# Mutating a minibinder against a SnoaL-like protein

A lysine, following two prolines in a loop, was the landmark of this site on the target, a SnoaL-like domain-containing protein from Actinomycetes. The starting design, a 67-residue minibinder, surrounded it with acidic, polar and hydrophobic side chains. All structures and outcomes here were computed, and only experiments could confirm them.

Target sequence: MTPAVPPTEPAEPSIAPPAVSPAVSPAATPAGTLTAEDRGLLADLVARYALFADNQDIAALARLFTDDGVLVLPEPPKTLGPALTHTGHDEILRAMSSLERIPVTFHALVGQVFDAGPEPLTATGTVACAAHHLTARAGEPSDLVWHLRYRDRYRREGGTWRIAHRAIQIDWIETRPVRRWREQDA

Starting binder: MKLTKKQALGLITDVEVMMMILPVEKTEDMSKYELSDGSTVIFYYEDGEYYVETNDEEIEEFLEWQL

Structure prediction before any mutation:
């Protein structure tokens, strides 16, 4: 990955031996490389989505999206791929509020890949997740798991990466018994 | 289909968690869920018994599988 080289003074005759090399050529640097810093910020961004979902902080989750951000949810069991489009913070907040009825969720991030987007200050991502939904199903603990991939587009705005578009593709769903979960009562 | 109370509570949970939806109508004796394509799932209590009905074959199969 070629680091961005700040423009420095072009190679000039030096009166004394310079300790500084000439500026890098002004040849066009291809758009579309992600820095290590960008990759770290994107990893943090997608981890915050999982954290805010699991903390039921749906307002904070919605703010991870750009103002025109899009979340496309599946509609299982009938439709496992992206089906239900929600645009903007208010729609995203309302769509994700269903999580507030689930006692415990755990969005286990399994892996991610980020690539530079087609335009400056954009990126794409594929994020693999096992989304656990724990309930007291008729008095017995149960775990319903969406094994899914997020297909993401991101945009950097004012130094902050946000989700411009997130589509959810469920690969498969399982339900399994659970023996213990944290108590909700104090 | 006729359910035990335990089955009704379990299936209501399965519908809400699987589909990530809330009821579009809820009374003391009835809860109605609706999907984007107009499919419905209705849980109701009548004459001491619990029931679920759906107008969609795929949803019916899902509910039966969860029993």
């Amino acid at each position: 990955m070629t680091p961005a080289v700040p423009p420095t003074e072009p190679a000039e005759p030096s009166i004394a031996p310079p300790a500084v090399s000439p500026a890098v050529s002004p040849a066009a640097t291809p758009a579309g490389t992600l820095t290590a810093e960008d990759r770290g910020l994107l990893a943090d961004l997608v981890a915050r989505y999982a954290l805010f979902a699991d903390n039921q902080d749906i307002a904070a989750l919605a703010r991870l999206f750009t103002d025109d951000g899009v979340l496309v949810l599946p509609e299982p069991p009938k439709t496992l791929g992206p089906a239900l489009t929600h645009t903007g913070h208010d729609e995203i907040l309302r769509a994700m509020s269903s999580l507030e009825r689930i006692p415990v969720t755990f969005h286990a991030l399994v892996g991610q890949v980020f690539d530079a987007g087609p335009e400056p200050l954009t990126a794409t991502g594929t994020v693999a997740c096992a989304a656990h939904h724990l309930t007291a199903r008729a008095g017995e603990p149960s775990d319903l798991v969406w094994h899914l991939r997020y297909r993401d587009r991101y945009r950097r705005e004012g130094g902050t990466w946000r989700i411009a578009h997130r589509a959810i593709q469920i690969d498969w769903i399982e339900t399994r018994p659970v023996r213990r979960w944290r108590e909700q009562d104090a | 289909m006729k359910l035990t109370k335990k089955q009704a509570l379990g299936l209501i949970t399965d519908v809400e968690v699987m589909m990530m939806i809330l009821p579009v109508e809820k009374t003391e004796d009835m809860s109605k869920y609706e999907l984007s394509d107009g499919s419905t799932v209705i849980f109701y209590y009548e004459d001491g018994e619990y029931y679920v009905e759906t107008n969609d074959e795929e949803i019916e199969e899902f509910l039966e599988w969860q029993l």

That lysine, Lys78, formed salt bridges with binder Asp37 and Asp56. The binder's first helix lay across the target's strands and reached the two prolines, Pro76 and Pro77. Each round mutated the best design so far, called the parent, and was ranked against it on predicted binding.

## Round 1: L35M

L35M ranked about level with the parent. In the binder's second strand, methionine rested against target Glu75 and Lys78 just as leucine had, although binder Ser39 lost its hydrogen bond to Lys78. The two similarly sized hydrophobic residues appeared interchangeable, and leucine stayed.

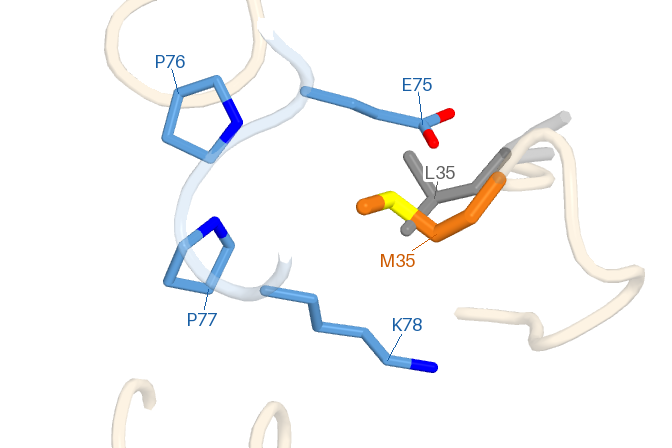
L35M beside target Glu75 and Lys78, with the old side chain gray, the new one orange and target residues blue. Here and below, any dashes link polar atoms that lie close in one sampled model; the discussion ignores those that don't recur across predictions.

## Round 2: V17I

The ranking hardly moved with V17I, which was not kept. Binder Val17, in the first helix, touched target His133 and Leu144. Isoleucine's extra carbon also reached target Ile102 and Thr135, but wider contact brought no evident advantage.

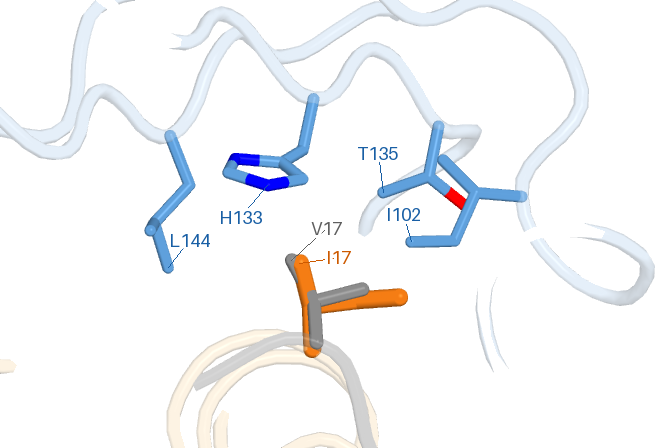
V17I among target Ile102, His133, Thr135 and Leu144.

## Round 3: M20W

M20W ranked alongside the parent and was set aside. From the loop after the first helix, binder Met20 met target Leu99, Ile102 and Trp146. Tryptophan gave up Ile102 and added target Leu73, Met96 and Ser98, suggesting room for a large ring but little reward for it.

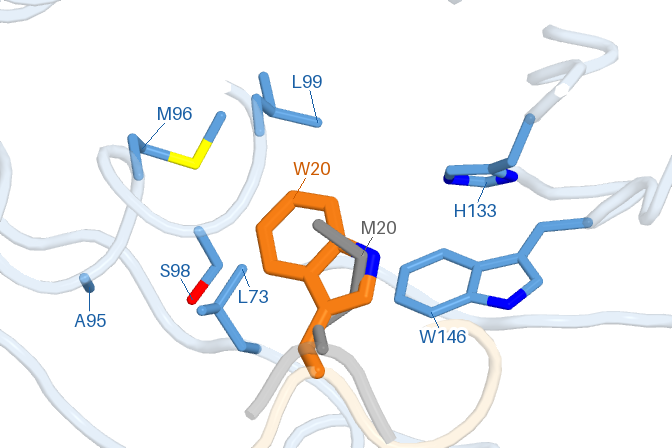
M20W with target Leu73, Met96, Ser98, Leu99 and Trp146.

## Round 4: L11M

L11M made no real difference to the rank, so the parent remained. Binder Leu11, in the first helix, only grazed target Arg137, and methionine found no lasting contact. The position was probably too peripheral for this swap to matter.

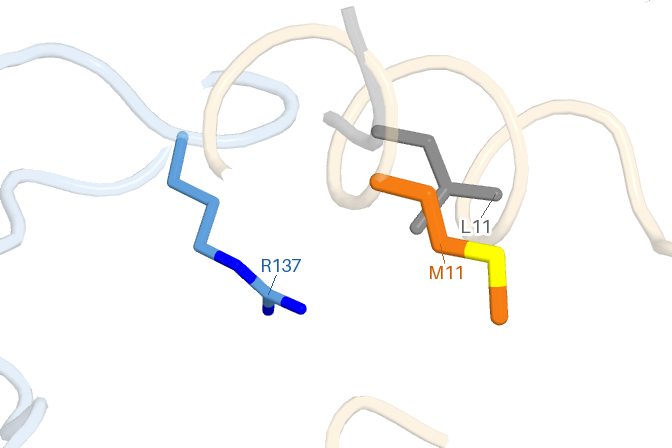
L11M near target Arg137.

## Round 5: M18L

With M18L, the design ranked much as before. At this first-helix position, leucine preserved methionine's packing against target Pro76, Pro77, Leu144 and Ile173, a nonpolar patch that seemed to suit either residue. Elsewhere, binder Glu58 lost contact with target Lys78. Methionine was retained.

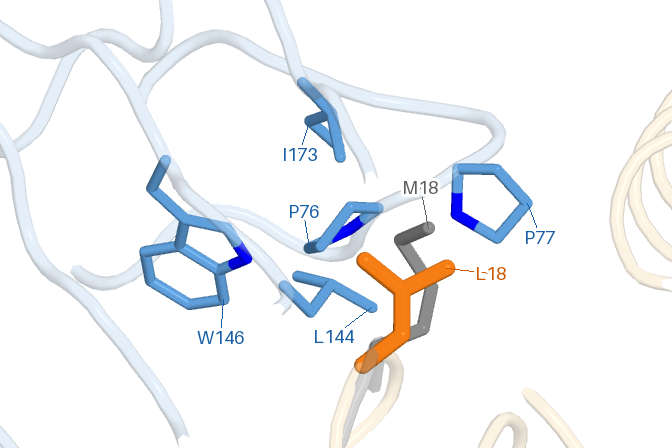
M18L against target Pro76, Pro77, Leu144 and Ile173.

## Round 6: L35R/I59V

The pair L35R/I59V ranked lower and was dropped. Binder Arg35 gained a salt bridge with target Glu75 and hydrogen bonds to the backbone of Glu75 and Pro76, but gave up leucine's packing against target Lys78. In the binder's second helix, the shorter Val59 also lost that lysine.

Binder Ser39 lost its hydrogen bond to Lys78 and binder Asp56 its packing there, while binder Leu22 gained contact with target Ser98. Loosening the enclosure around Lys78 may have outweighed the new polar bonds, though neither mutation could be blamed separately.

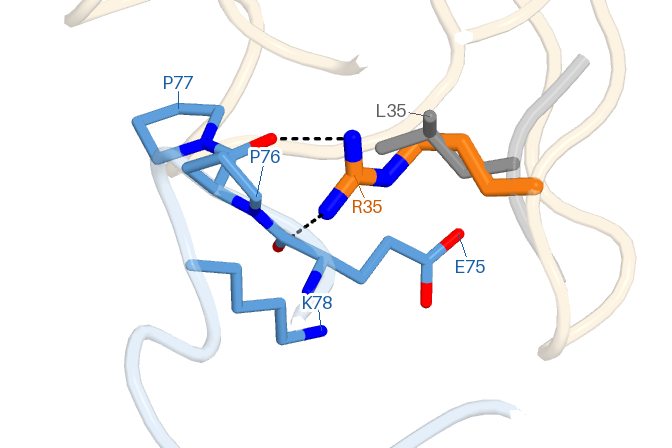
L35R beside target Glu75, Pro76 and Lys78.

## Round 7: A8F/M20Q

A8F/M20Q ranked higher and became the parent. At binder position 8, in the first helix, neither alanine nor phenylalanine touched the target consistently. Binder Gln20 stayed against target Trp146 but exchanged methionine's contacts with Leu99 and Ile102 for a hydrogen bond to target His133 and a backbone hydrogen bond with Ser98.

Glutamine is about as long as methionine but ends in an amide, which can satisfy polar groups within an otherwise greasy site. That was a plausible source of the gain, but a contribution from A8F could not be excluded.

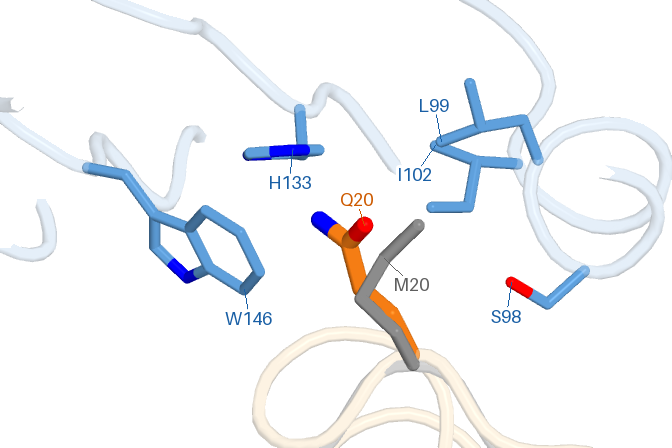
M20Q among target Ser98, Leu99, Ile102, His133 and Trp146.

## Round 8: Q20M/L35S

Combining the mutations Q20M/L35S lowered the rank, and neither was carried forward. Binder Met20 regained target Leu99 but lacked the hydrogen bonds with Ser98 and His133. Binder Ser35 lost target Lys78 and only brushed Glu75. Binder Met19 also left target Pro77, while binder Gln66 gained a hydrogen bond to target Thr175. With losses at both mutated positions, this round could not separate their effects.

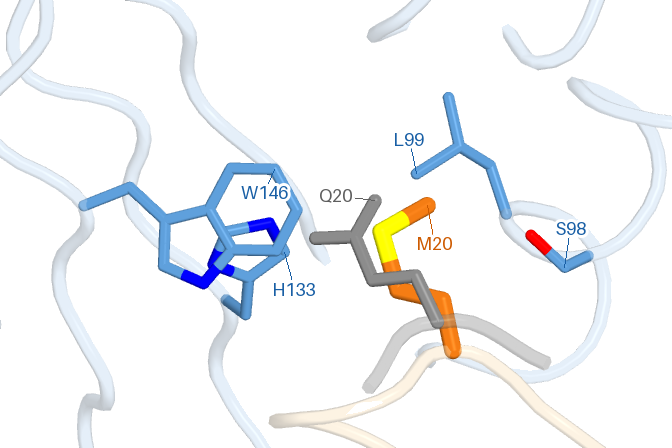
Q20M with target Ser98, Leu99, His133 and Trp146.

## Round 9: V17T

V17T left the rank essentially unchanged and was not adopted. Threonine has valine's branched shape with a hydroxyl replacing one methyl, and it kept the contacts with target His133 and Leu144. Shape may have mattered more here than strict hydrophobicity.

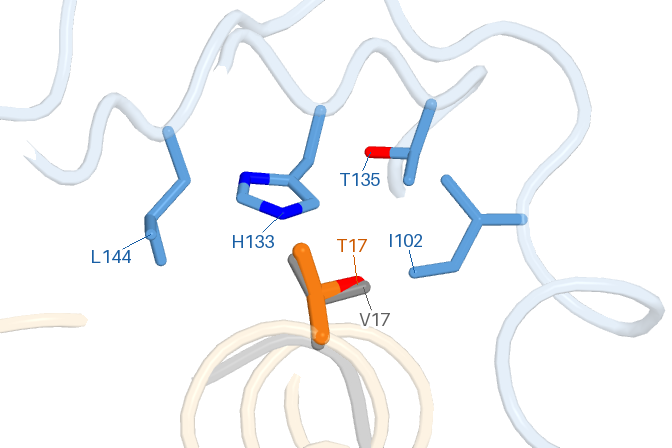
V17T beside target His133 and Leu144.

## Round 10: D14W/D37Q

D14W/D37Q ranked on a par with the parent, which stayed in place. In the binder's first helix, Trp14 lost aspartate's salt bridge with target Arg137 and merely skimmed Pro77 and Leu144. In a binder loop, Gln37 lost the bridge to target Lys78, and binder Ser39's hydrogen bond went too. These bridges seemed dispensable, though the contacts did not explain why.

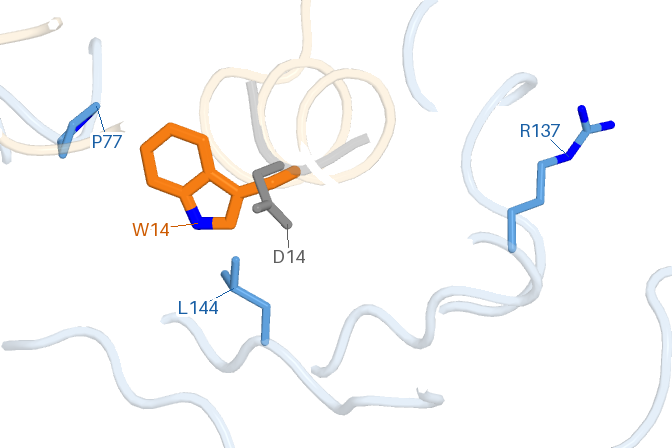
D14W near target Pro77, Arg137 and Leu144.

## Round 11: L35S

On its own, L35S ranked lower and was discarded. Leucine had lain against target Glu75 and Lys78, whereas serine scarcely reached Glu75. Charged residues have hydrocarbon stems, and serine was probably too small to cover them. This mutation could therefore have accounted for the drop in round 8, leaving the separate value of binder Gln20 unsettled.

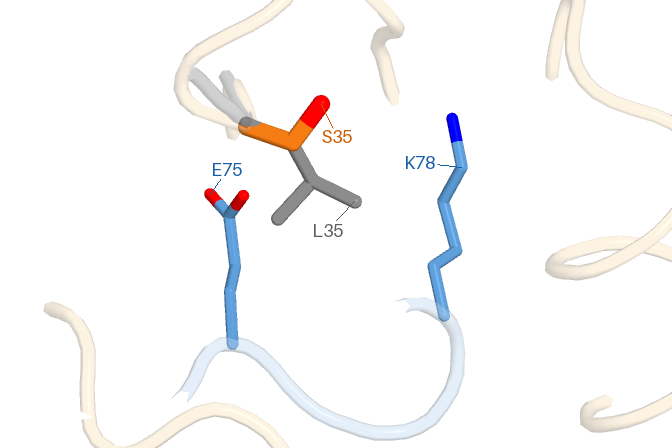
L35S beside target Glu75 and Lys78.

## Round 12: S39L/Q66R

S39L/Q66R ranked far lower, so the parent stood. Ser39, in the binder's third strand, had hydrogen-bonded to target Lys78, and Gln66, in its second helix, had made a backbone hydrogen bond with target Arg137. The variant could not be placed reliably on the target, so its contacts were unknown. Leucine lacks serine's hydroxyl, and arginine might have repelled Arg137, but both explanations remained conjecture.

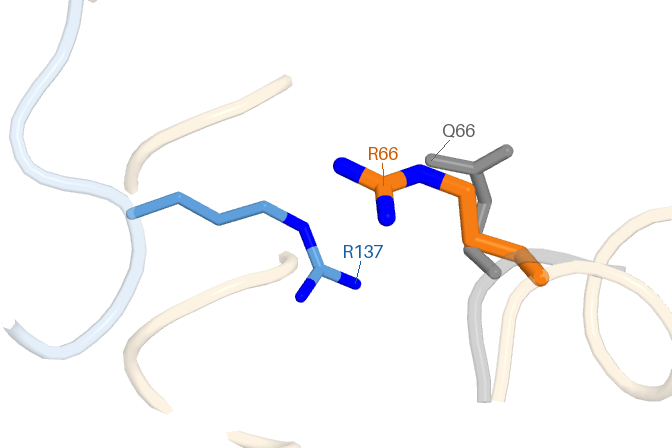
Q66R near target Arg137, with the variant overlaid on the parent's pose.

## Round 13: D56Y

The rank fell steeply with D56Y, and it was rejected. From a binder loop, Asp56 had packed against target Lys78 and paired with its charge. Tyrosine made only glancing contact with target Pro76, Pro77 and Lys78, and binder Ser39 and Ile59 both lost their hold on the lysine. A bulky neutral ring probably disturbed the whole enclosure as well as removing a salt bridge.

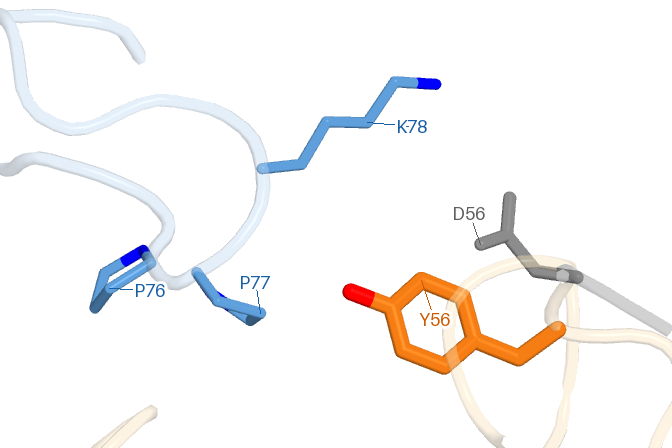
D56Y beside target Pro76, Pro77 and Lys78.

## Round 14: M18Y

M18Y ranked higher and joined A8F/M20Q in the parent. Binder Tyr18 kept methionine's contacts with target Pro76, Pro77, Leu144 and Ile173 and added a backbone hydrogen bond with target Trp146. Binder Val17 gained target Ile102, while binder Asp56 stopped packing against Lys78 but kept its salt bridge.

Aromatic rings sit well against prolines. Since leucine had met the same patch without benefit, the ring's fit, the added hydrogen bond or both likely made the difference.

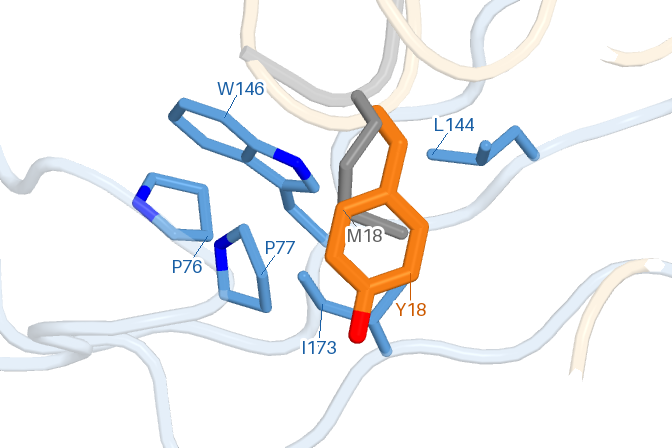
M18Y among target Pro76, Pro77, Leu144, Trp146 and Ile173.

## Round 15: V17T

On this parent, V17T again ranked about even, and valine stayed. Threonine kept target Leu144 but lost valine's contacts with Ile102 and His133, suggesting that those contacts contributed little.

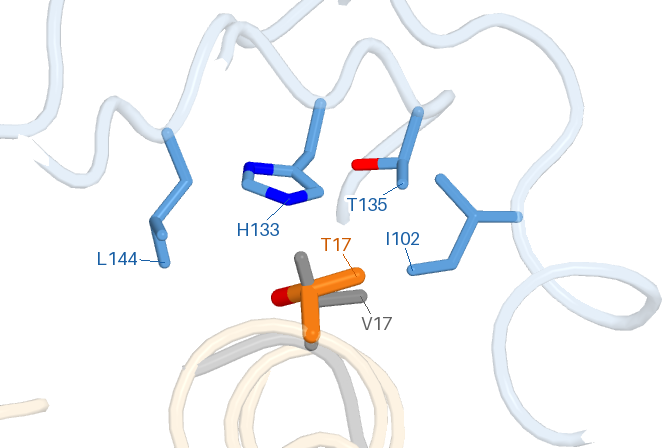
V17T with target Ile102, His133, Thr135 and Leu144.

## Round 16: L9F

No clear shift in rank followed L9F, which was left behind. Binder Leu9, in the first helix, had touched target Ala138, while phenylalanine had no stable partner. Binder Val17 meanwhile picked up target Thr135. The small contact with Ala138 appeared expendable.

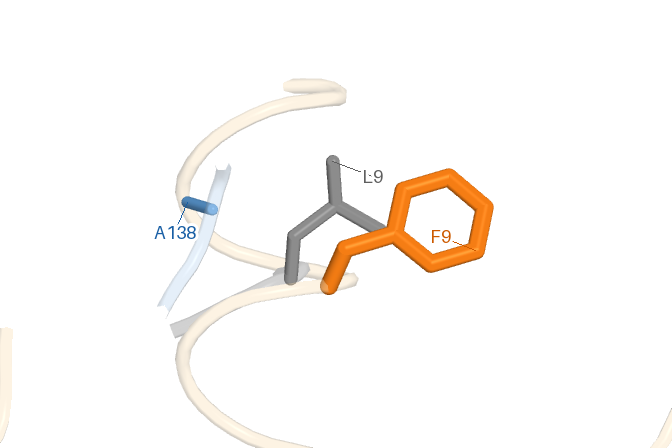
L9F near target Ala138.

## Round 17: K26E

K26E ranked higher and was kept. Lys26, in the binder's first strand, had placed a positive charge close to target Arg101, and glutamate formed a salt bridge there instead. Binder Val17 also gained packing against target Thr135, as did binder Asp37 against target Lys78. Turning repulsion into attraction was the simplest explanation.

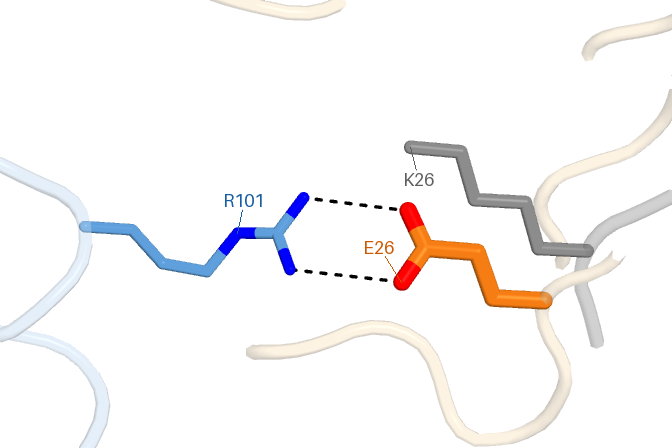
K26E beside target Arg101.

## The final design: A8F/M18Y/M20Q/K26E

The best design carried A8F/M18Y/M20Q/K26E. It ranked far higher than the start, and its interface was predicted with confidence.

Final binder: MKLTKKQFLGLITDVEVYMQILPVEETEDMSKYELSDGSTVIFYYEDGEYYVETNDEEIEEFLEWQL

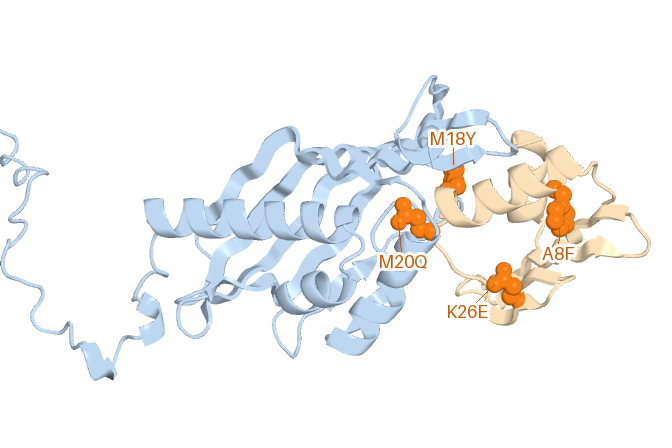
The final complex, with the target pale blue, the binder pale orange and the side chains changed by A8F/M18Y/M20Q/K26E as orange spheres.

## What this target wants from a binder

The predictions favored a close-fitting enclosure around target Lys78, with leucine or methionine at binder position 35 and aspartate at 56. Binder Ser39 and Ile59 belonged to that enclosure too, though each was changed only alongside another mutation.

They also favored packing combined with hydrogen bonding: binder Tyr18 against the target's prolines, Leu144 and Ile173, and probably binder Gln20 beside target Ser98, His133 and Trp146, although its gain came together with A8F. Opposite target Arg101, they preferred an acidic side chain at binder position 26. Binder positions 9, 11 and 17 tolerated the substitutions tried without benefiting from them.

The choices to avoid, by these predictions, were a small polar residue at binder position 35, a bulky neutral one at 56, a positive charge facing target Arg101, and the pairs L35R/I59V and S39L/Q66R.